Substitutions in a nanobody directed at a YozE family protein

The target was a YozE family protein from Gammaproteobacteria.

Target sequence: MNQRKHEPSNFYVWLLKQTDQKSPIGDLAKDVKIDTFFPRAGSSIEPFKKYLMQKSVDSLVIQALEDAWLKYSESNTSEITGLTRP

Starting nanobody, numbered sequentially rather than by an antibody scheme: QVQLQESGGGLVQAGGSLRLSCAASGSTIRDYYMGWYRQAPGKEREQVAGILRLIFIKYADSVKGRFTISRDNDTVYLQMNSLKPEDTAVYYCAAGLVRDGRIPDEFDYWGQGTQVTVSS

The two are predicted to dock like this:
């Protein structure tokens, strides 16, 4: 089954593309890449946030997740908006 | 080659707080598993805390709830609260390269250590 060209990527897939950022988001992405139990699916931040809270992470990690989710959401909005151009 | 330098040690009264820092130079430590170890006179060196980047964090049972490891780029921190006289030791920062997604058992690089003394 072919993947749709314009289907929005999910947060997990988007996050794994951030591994080269020299930032907390990049560090989160690198850790997520090797964490085989990290949630792969979710339509909101909540399943990812719940998972990290269960691992007793520092508050800076939750902030990194929130920042990543915000950037992911802005990227999806920009992607959708770009589809209306000629 | 990584060079590690600890700072923030000193004398503090029981119940007090200290924040240790470990600065890396020579190469970035972003992809290294970082640890804090301590050794009191006449005792074996023990791991106090470890952190890969953000989500792989480990603490010794004796410091859980009192100590917090964190990192910002090439600096690693250990916030030590509710300090007790038994926390008196030389504290060492250590770095080990993660290979094949596995957190190392042994560390390749060690700092010189910083003395923490907790008086009653």
């Amino acid at each position: 089954m072919n993947q749709r060209k314009h289907e929005p990527s999910n947060f997990y897939v988007w996050l794994l593309k951030q591994t080269d950022q020299k930032s907390p988001i990049g560090d989160l992405a690198k850790d997520v890449k090797i964490d085989t139990f990290f949630p792969r699916a979710g339509s909101s931040i909540e399943p990812f946030k719940k998972y990290l809270m269960q691992k007793s992470v520092d508050s800076l990690v939750i902030q990194a997740l929130e920042d990543a989710w915000l950037k992911y959401s802005e990227s999806n909005t920009s992607e959708i908006t770009g589809l209306t151009r000629p | 080659q990584v060079q590690l330098q600890e700072s923030g040690g000193g004398l503090v009264q029981a119940g007090g707080s200290l924040r240790l820092s470990c600065a890396a130079s020579g190469s970035t430590i972003r992809d290294y598993y970082m640890g804090w170890y301590r050794q009191a006179p006449g005792k074996e060196r023990e791991q106090v805390a470890g952190i890969l980047r953000l989500i792989f964090i480990k603490y010794a049972d004796s410091v859980k709830g009192r100590f917090t490891i964190s990192r910002d780029n090439d600096t690693v921190y250990l916030q030590m609260n509710s300090l007790k006289p038994e926390d008196t030791a030389v504290y060492y920062c250590a770095a080990g390269l993660v290979r094949d997604g596995r957190i190392p058992d042994e560390f390749d690089y060690w700092g010189q250590g910083t003395q923490v003394t907790v008086s009653s």

Structures and outcomes alike were computed, so every verdict rests on a predicted interface and none on a measured affinity.

The first mutant, Ile55Val in the binder's CDR2, ranked worse than the starting design, which remained the template. Ile55 had lain against target Asp31, Asp35, Leu52 and Val57, with a backbone hydrogen bond to target Asp31. With valine, no reliable complex was predicted, suggesting that the shorter side chain filled this partly hydrophobic site too poorly.

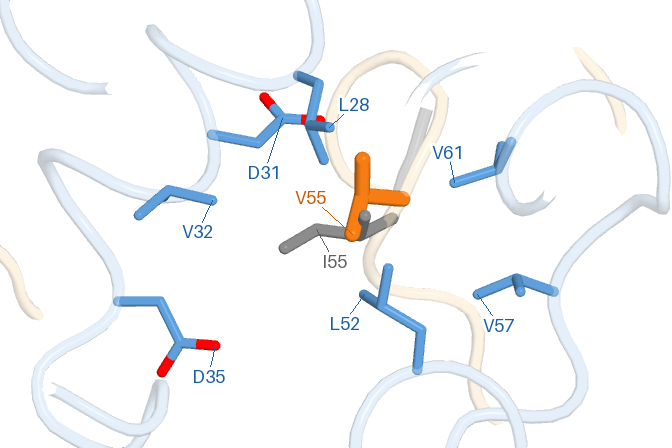
Ile55Val near target Asp31, Asp35, Leu52 and Val57, with the old side chain gray, the new one orange and target residues blue. The close-ups each come from a single predicted structure, whose polar contacts are dashed; the text follows the consensus of the predictions, so the two can differ.

Leu52Thr, also in CDR2, was predicted to diminish binding. The leucine had only grazed target Asp31 and Ile34, yet the threonine mutant could not be placed with confidence. Such marginal contacts did not explain the loss.

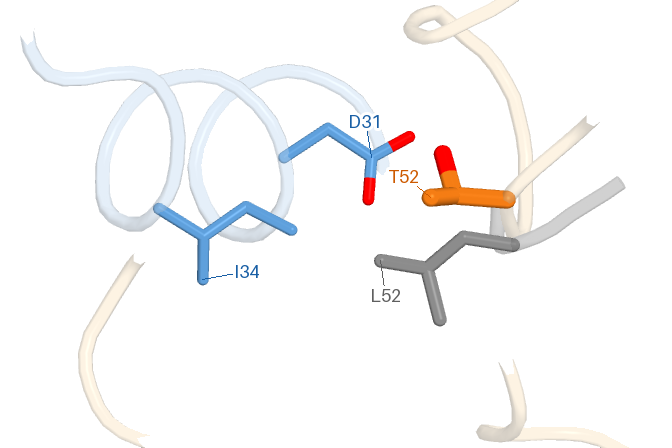
Leu52Thr beside target Asp31 and Ile34.

With Ile55Arg, the modelled interface deteriorated. The isoleucine's packing against target Leu52 and Val57 gave way to an uncertain binding mode. Although target Asp31 and Asp35 offered negative charge nearby, a charged guanidinium group was probably ill suited to the hydrophobic part of the site.

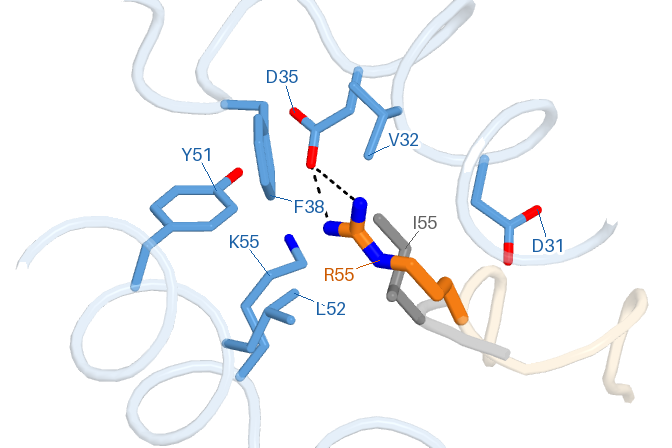
Ile55Arg among target Asp31, Asp35, Phe38, Tyr51, Leu52 and Lys55.

The CDR2 pair Arg53Gly and Leu54Phe was expected to reduce affinity. Arg53 had rested on target Asp27, Lys30 and Asp31, forming a salt bridge with the last. Leu54 had contacted target Asp27, Leu28 and Val61 and made a backbone hydrogen bond to target Asp31. The mutant had no dependable pose, and either the lost charge or the bulkier ring could have been responsible.

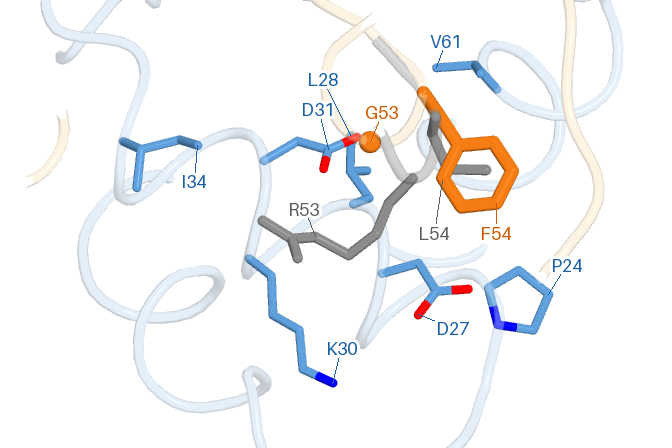
Arg53Gly and Leu54Phe with target Asp27, Leu28, Lys30, Asp31 and Val61.

Arg30Ser, in CDR1, was predicted to boost binding and became the template. Arg30 had formed a salt bridge with target Asp27 but also sat close to the positive charge of target Lys30, whereas serine only brushed both residues. Relief of that repulsion plausibly outweighed the loss of the ion pair.

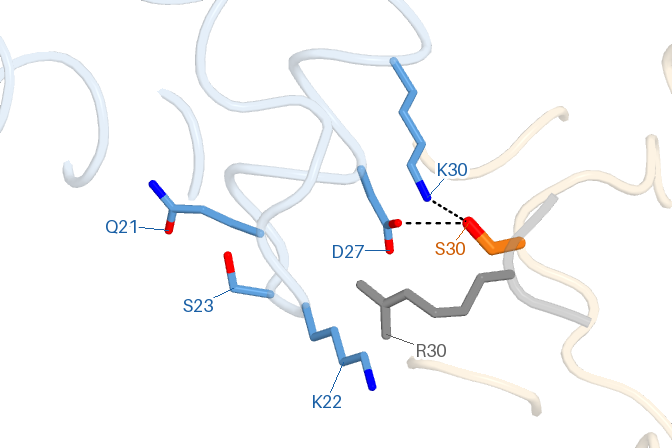
Arg30Ser near target Lys22, Ser23, Asp27 and Lys30.

On the Ser30 template, Leu52Tyr ranked worse. The leucine's light contact with target Asp31 and Ile34 was exchanged for a poorly defined complex. The larger aromatic side chain may have been hard to accommodate in the loop as it then stood.

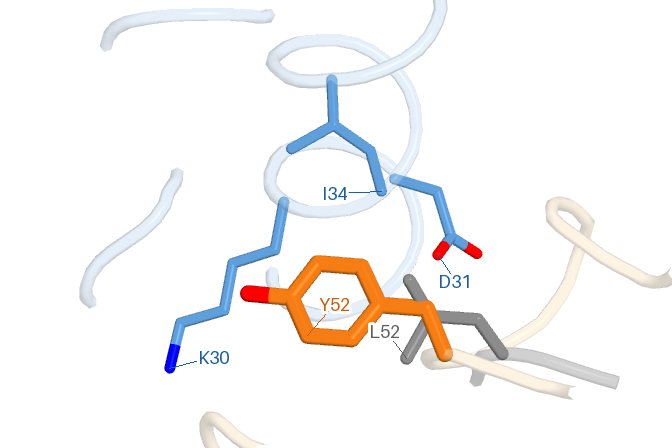
Leu52Tyr beside target Lys30, Asp31 and Ile34.

Combining Arg53Ser with Phe56Asn in CDR2 was expected to reduce affinity greatly. The substitutions removed both the arginine's salt bridge to target Asp31 and the ring that had covered target Asp31, Ile34 and Asp35, and no convincing pose remained. Small polar side chains presumably offered too little surface, although their separate effects were unresolved.

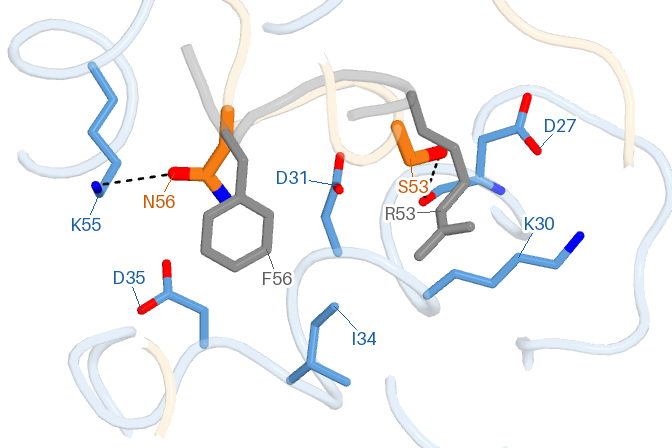
Arg53Ser and Phe56Asn with target Asp27, Lys30, Asp31, Ile34 and Asp35.

Phe56Leu left predicted binding essentially unchanged and was not carried forward. Leucine met target Asp31, Ile34 and Asp35 as phenylalanine had, so an aromatic ring appeared dispensable. Neighbouring binder Ile55 gained packing against target Phe38 and a backbone hydrogen bond to target Lys55, without evident benefit.

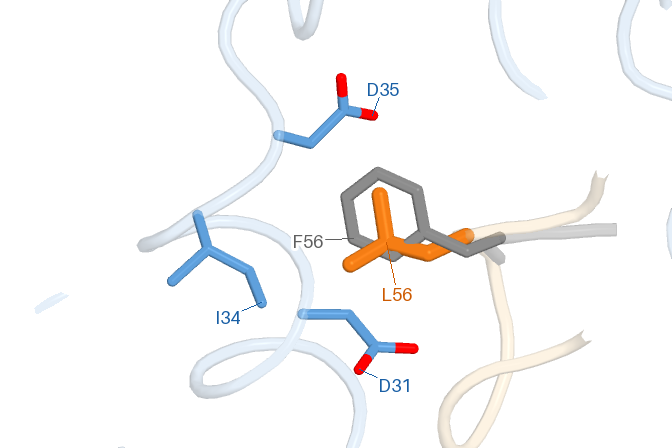
Phe56Leu against target Asp31, Ile34 and Asp35.

Phe56Leu together with Asp100Gly, in CDR3, ranked about level with the template, which was retained. Leu56 again kept the phenylalanine's contacts, and binder Ile55 again reached target Phe38. Neither aspartate nor glycine at position 100 engaged the target steadily, consistent with a site outside the interface.

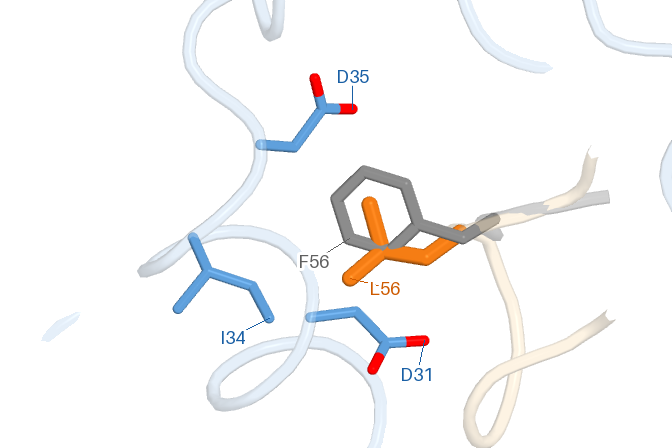
Phe56Leu in the double mutant, with target Asp31, Ile34 and Asp35.

With Arg53His and Leu54Lys, the modelled interface deteriorated sharply, and the binder's placement became uncertain. Histidine, shorter and mostly neutral, was unlikely to reproduce the salt bridge to target Asp31, while lysine brought a charge to where leucine had met target Leu28 and Val61. Either or both could have caused the decline.

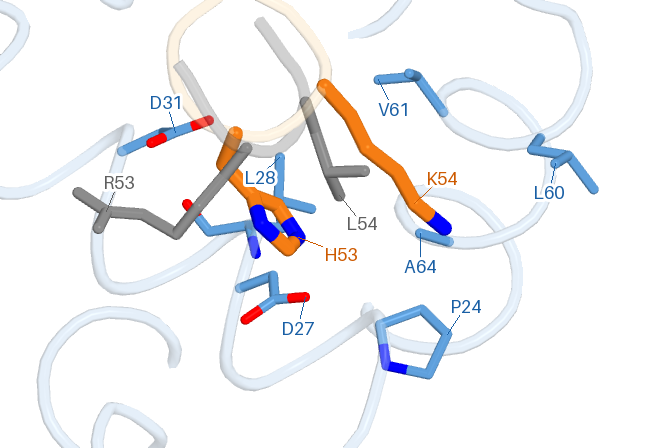
Arg53His and Leu54Lys laid onto the template's pose, near target Asp27, Leu28, Asp31 and Val61.

Phe56Ile was expected to enhance affinity and joined Ser30 in the template. Isoleucine still contacted target Asp31, Ile34 and Asp35, while binder Ile55 gained packing against target Leu28 and Phe38 and a backbone hydrogen bond to target Lys55. The compact, β-branched side chain may have let the loop settle more closely. Leucine had produced some of the same gains without ranking better, however, so these contacts were only a partial explanation.

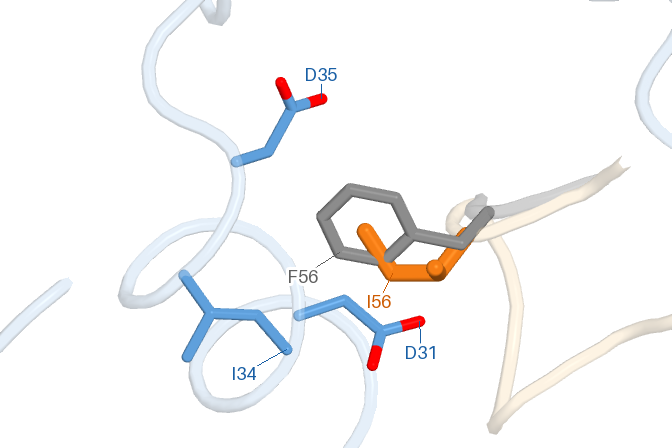
Phe56Ile against target Asp31, Ile34 and Asp35.

The reversion Ile56Phe, paired with Leu97Arg in CDR3, ranked far worse than this template. Position 56 kept its partners, but binder Ile55 lost its packing against target Val32 and Phe38 and its backbone hydrogen bond to target Lys55. The returning ring may have unsettled its neighbour. Position 97 had no persistent target contact before or after, though an indirect effect of the arginine could not be excluded.

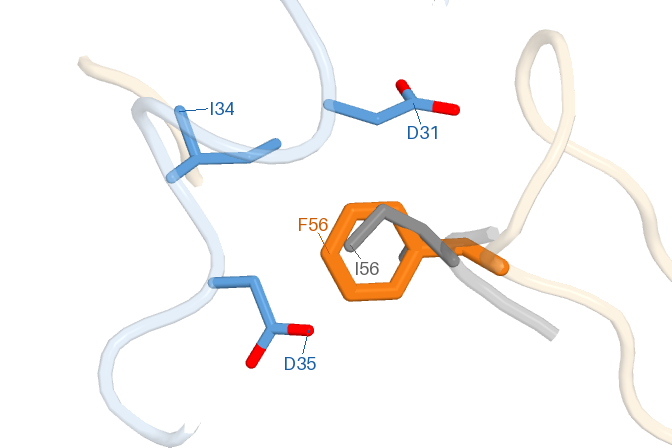
Ile56Phe in the double mutant, with target Asp31, Ile34 and Asp35.

Leu52Phe was predicted to diminish binding severely. Leucine had merely skimmed target Asp31 and Ile34, and phenylalanine yielded no trustworthy complex. Since smaller and larger single replacements had both fared badly, the leucine perhaps helped to shape the Ile55-containing loop.

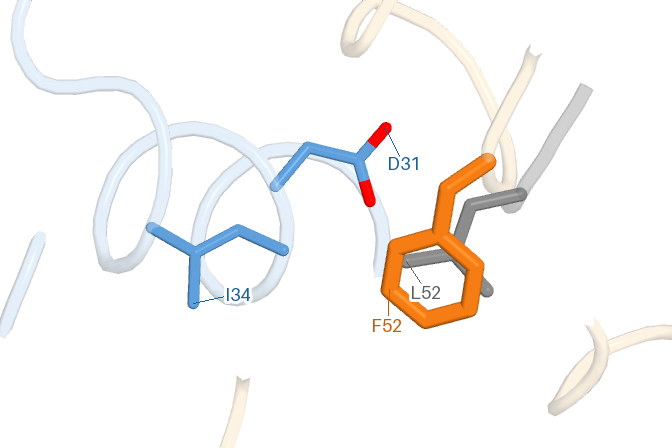
Leu52Phe beside target Asp31 and Ile34.

Leu54Ile was expected to reduce affinity substantially. Leucine had fitted against target Asp27, Leu28 and Val61, with a backbone hydrogen bond to target Asp31, whereas its isomer gave no settled pose. Hydrophobicity alone therefore seemed insufficient, and branching next to the backbone may have disturbed the fit.

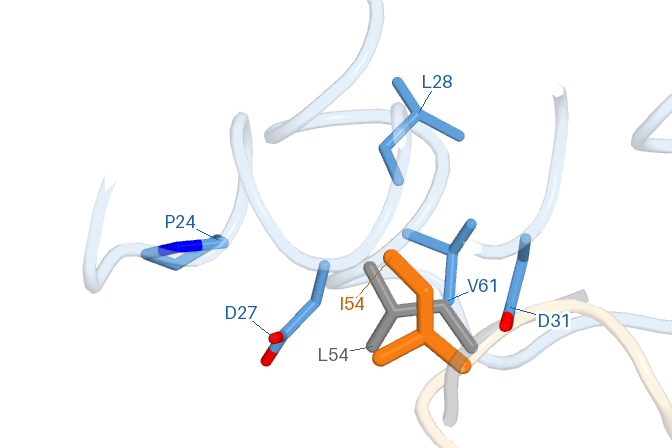
Leu54Ile among target Pro24, Asp27, Leu28, Asp31 and Val61.

Arg53Val ranked far worse. Arginine had stretched across target Asp27, Lys30 and Asp31, pairing with the last, and without it the binding mode was unresolved. This single substitution showed that position 53 mattered to the prediction in itself, probably because a long, positive side chain suited the acidic surface.

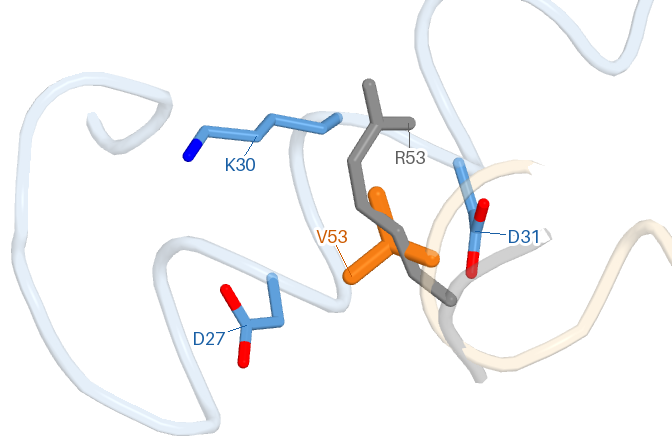
Arg53Val facing target Asp27, Lys30 and Asp31.

When Leu54Phe was combined with Ile56Leu, the modelled interface deteriorated markedly. No credible pose replaced the contacts of Leu54 around target Leu28 and of Ile56 around target Ile34. Suspicion fell on the bulky phenylalanine, but it was never tested alone, and leucine at 56 had also been less favourable than isoleucine.

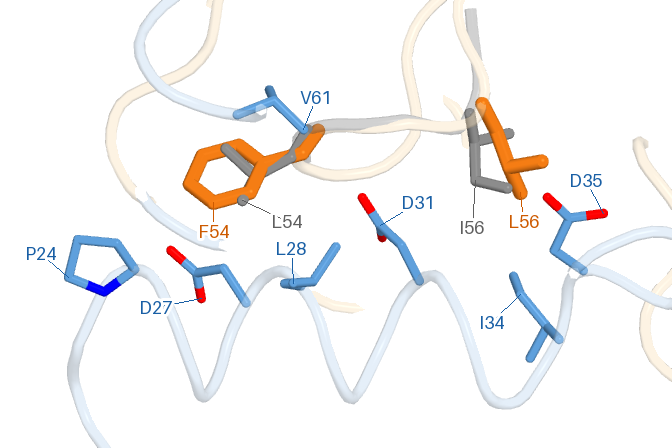
Leu54Phe and Ile56Leu with target Asp27, Leu28, Asp31, Ile34, Asp35 and Val61.

Leu52Tyr with Ile55Tyr was predicted to boost binding greatly, and both entered the template. Tyr52 lay against target Lys30, Asp31 and Ile34, where leucine had made only glancing contact. Tyr55 kept the packing against target Leu28, Asp31, Val32, Asp35 and Leu52 and the backbone hydrogen bond to target Asp31. It gave up target Phe38 and the backbone bond to target Lys55, but added packing against target Lys55 and Val61 and a hydrogen bond to target Asp35.

Nearby, binder Asp31 gained a salt bridge with target Lys30, while Arg53 moved its salt bridge from target Asp31 to Asp27 and made a backbone hydrogen bond to the former. Binder Leu54 and Ile57 lost contact with target Val61 and Val57, respectively. A ring tipped with a hydroxyl plausibly suited the hydrophobic, acid-rimmed site around position 55. Yet Ile55Tyr was never tested alone, and Leu52Tyr had ranked worse on an earlier template, so the gain could be assigned only to the pair.

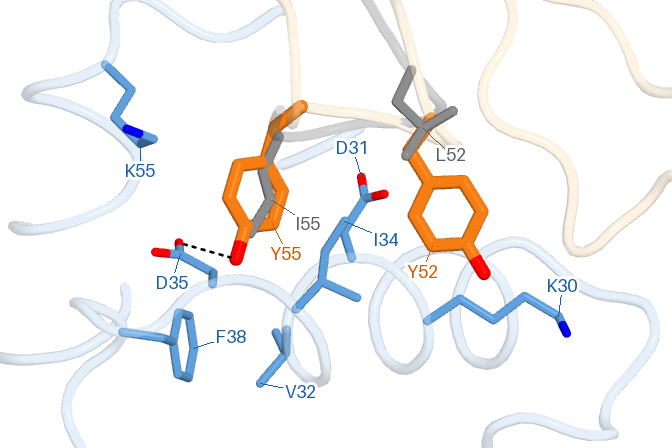
Leu52Tyr and Ile55Tyr with target Lys30, Asp31, Val32, Ile34, Asp35 and Lys55.

On the template bearing both tyrosines, Ile56Phe ranked far worse. Ile56 had contacted target Asp31, Ile34 and Asp35 and made a backbone hydrogen bond to the first, whereas the mutant could not be positioned reliably. Phenylalanine had been accommodated in earlier designs, so the tyrosines may have left less room for another ring.

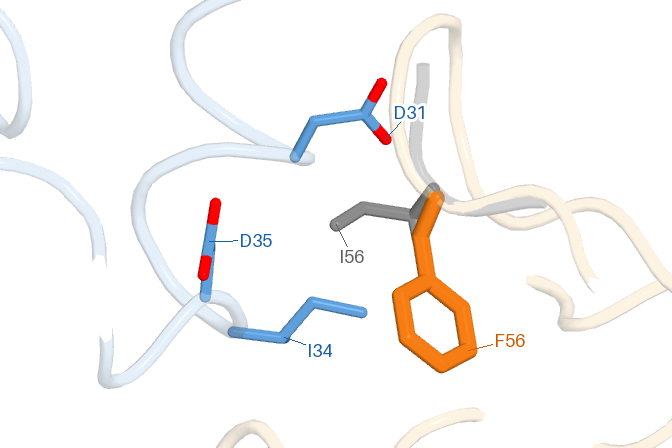
Ile56Phe laid onto the template's pose, beside target Asp31, Ile34 and Asp35.

The best design overall carried Arg30Ser, Leu52Tyr, Ile55Tyr and Phe56Ile. It ranked far better than the starting nanobody, and its interface was predicted with confidence.

Final sequence: QVQLQESGGGLVQAGGSLRLSCAASGSTISDYYMGWYRQAPGKEREQVAGIYRLYIIKYADSVKGRFTISRDNDTVYLQMNSLKPEDTAVYYCAAGLVRDGRIPDEFDYWGQGTQVTVSS

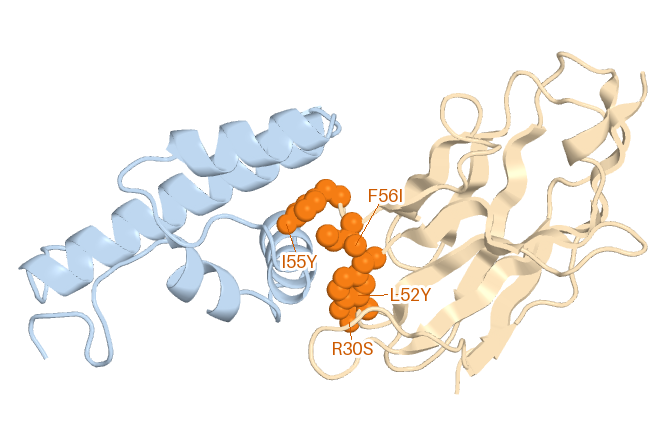
The final complex, with the target pale blue, the binder pale orange and side chains that differ from the start as orange spheres.

Overall, the predictions favoured an interface carried by binder positions 52 to 56 in CDR2, with residues 53 to 56 making backbone hydrogen bonds to target Asp31. They preferred a long, positive arginine at 53 for target Asp27 and Asp31, leucine at 54 against target Leu28, and compact isoleucine at 56 beside target Ile34. Tyrosines at 52 and 55 were favoured together, the first covering target Lys30 and Ile34 and the second spanning the hydrophobic patch while bonding to target Asp35. At the periphery, serine was preferred to arginine at binder position 30, binder Asp31 paired with target Lys30, and Ile103 in CDR3 rested on target Ile34.

The predictions argued against a positive charge at position 30 beside target Lys30, replacement of Arg53 or Leu54, valine or arginine at 55, phenylalanine at 56, and substitution of binder Leu52 on its own.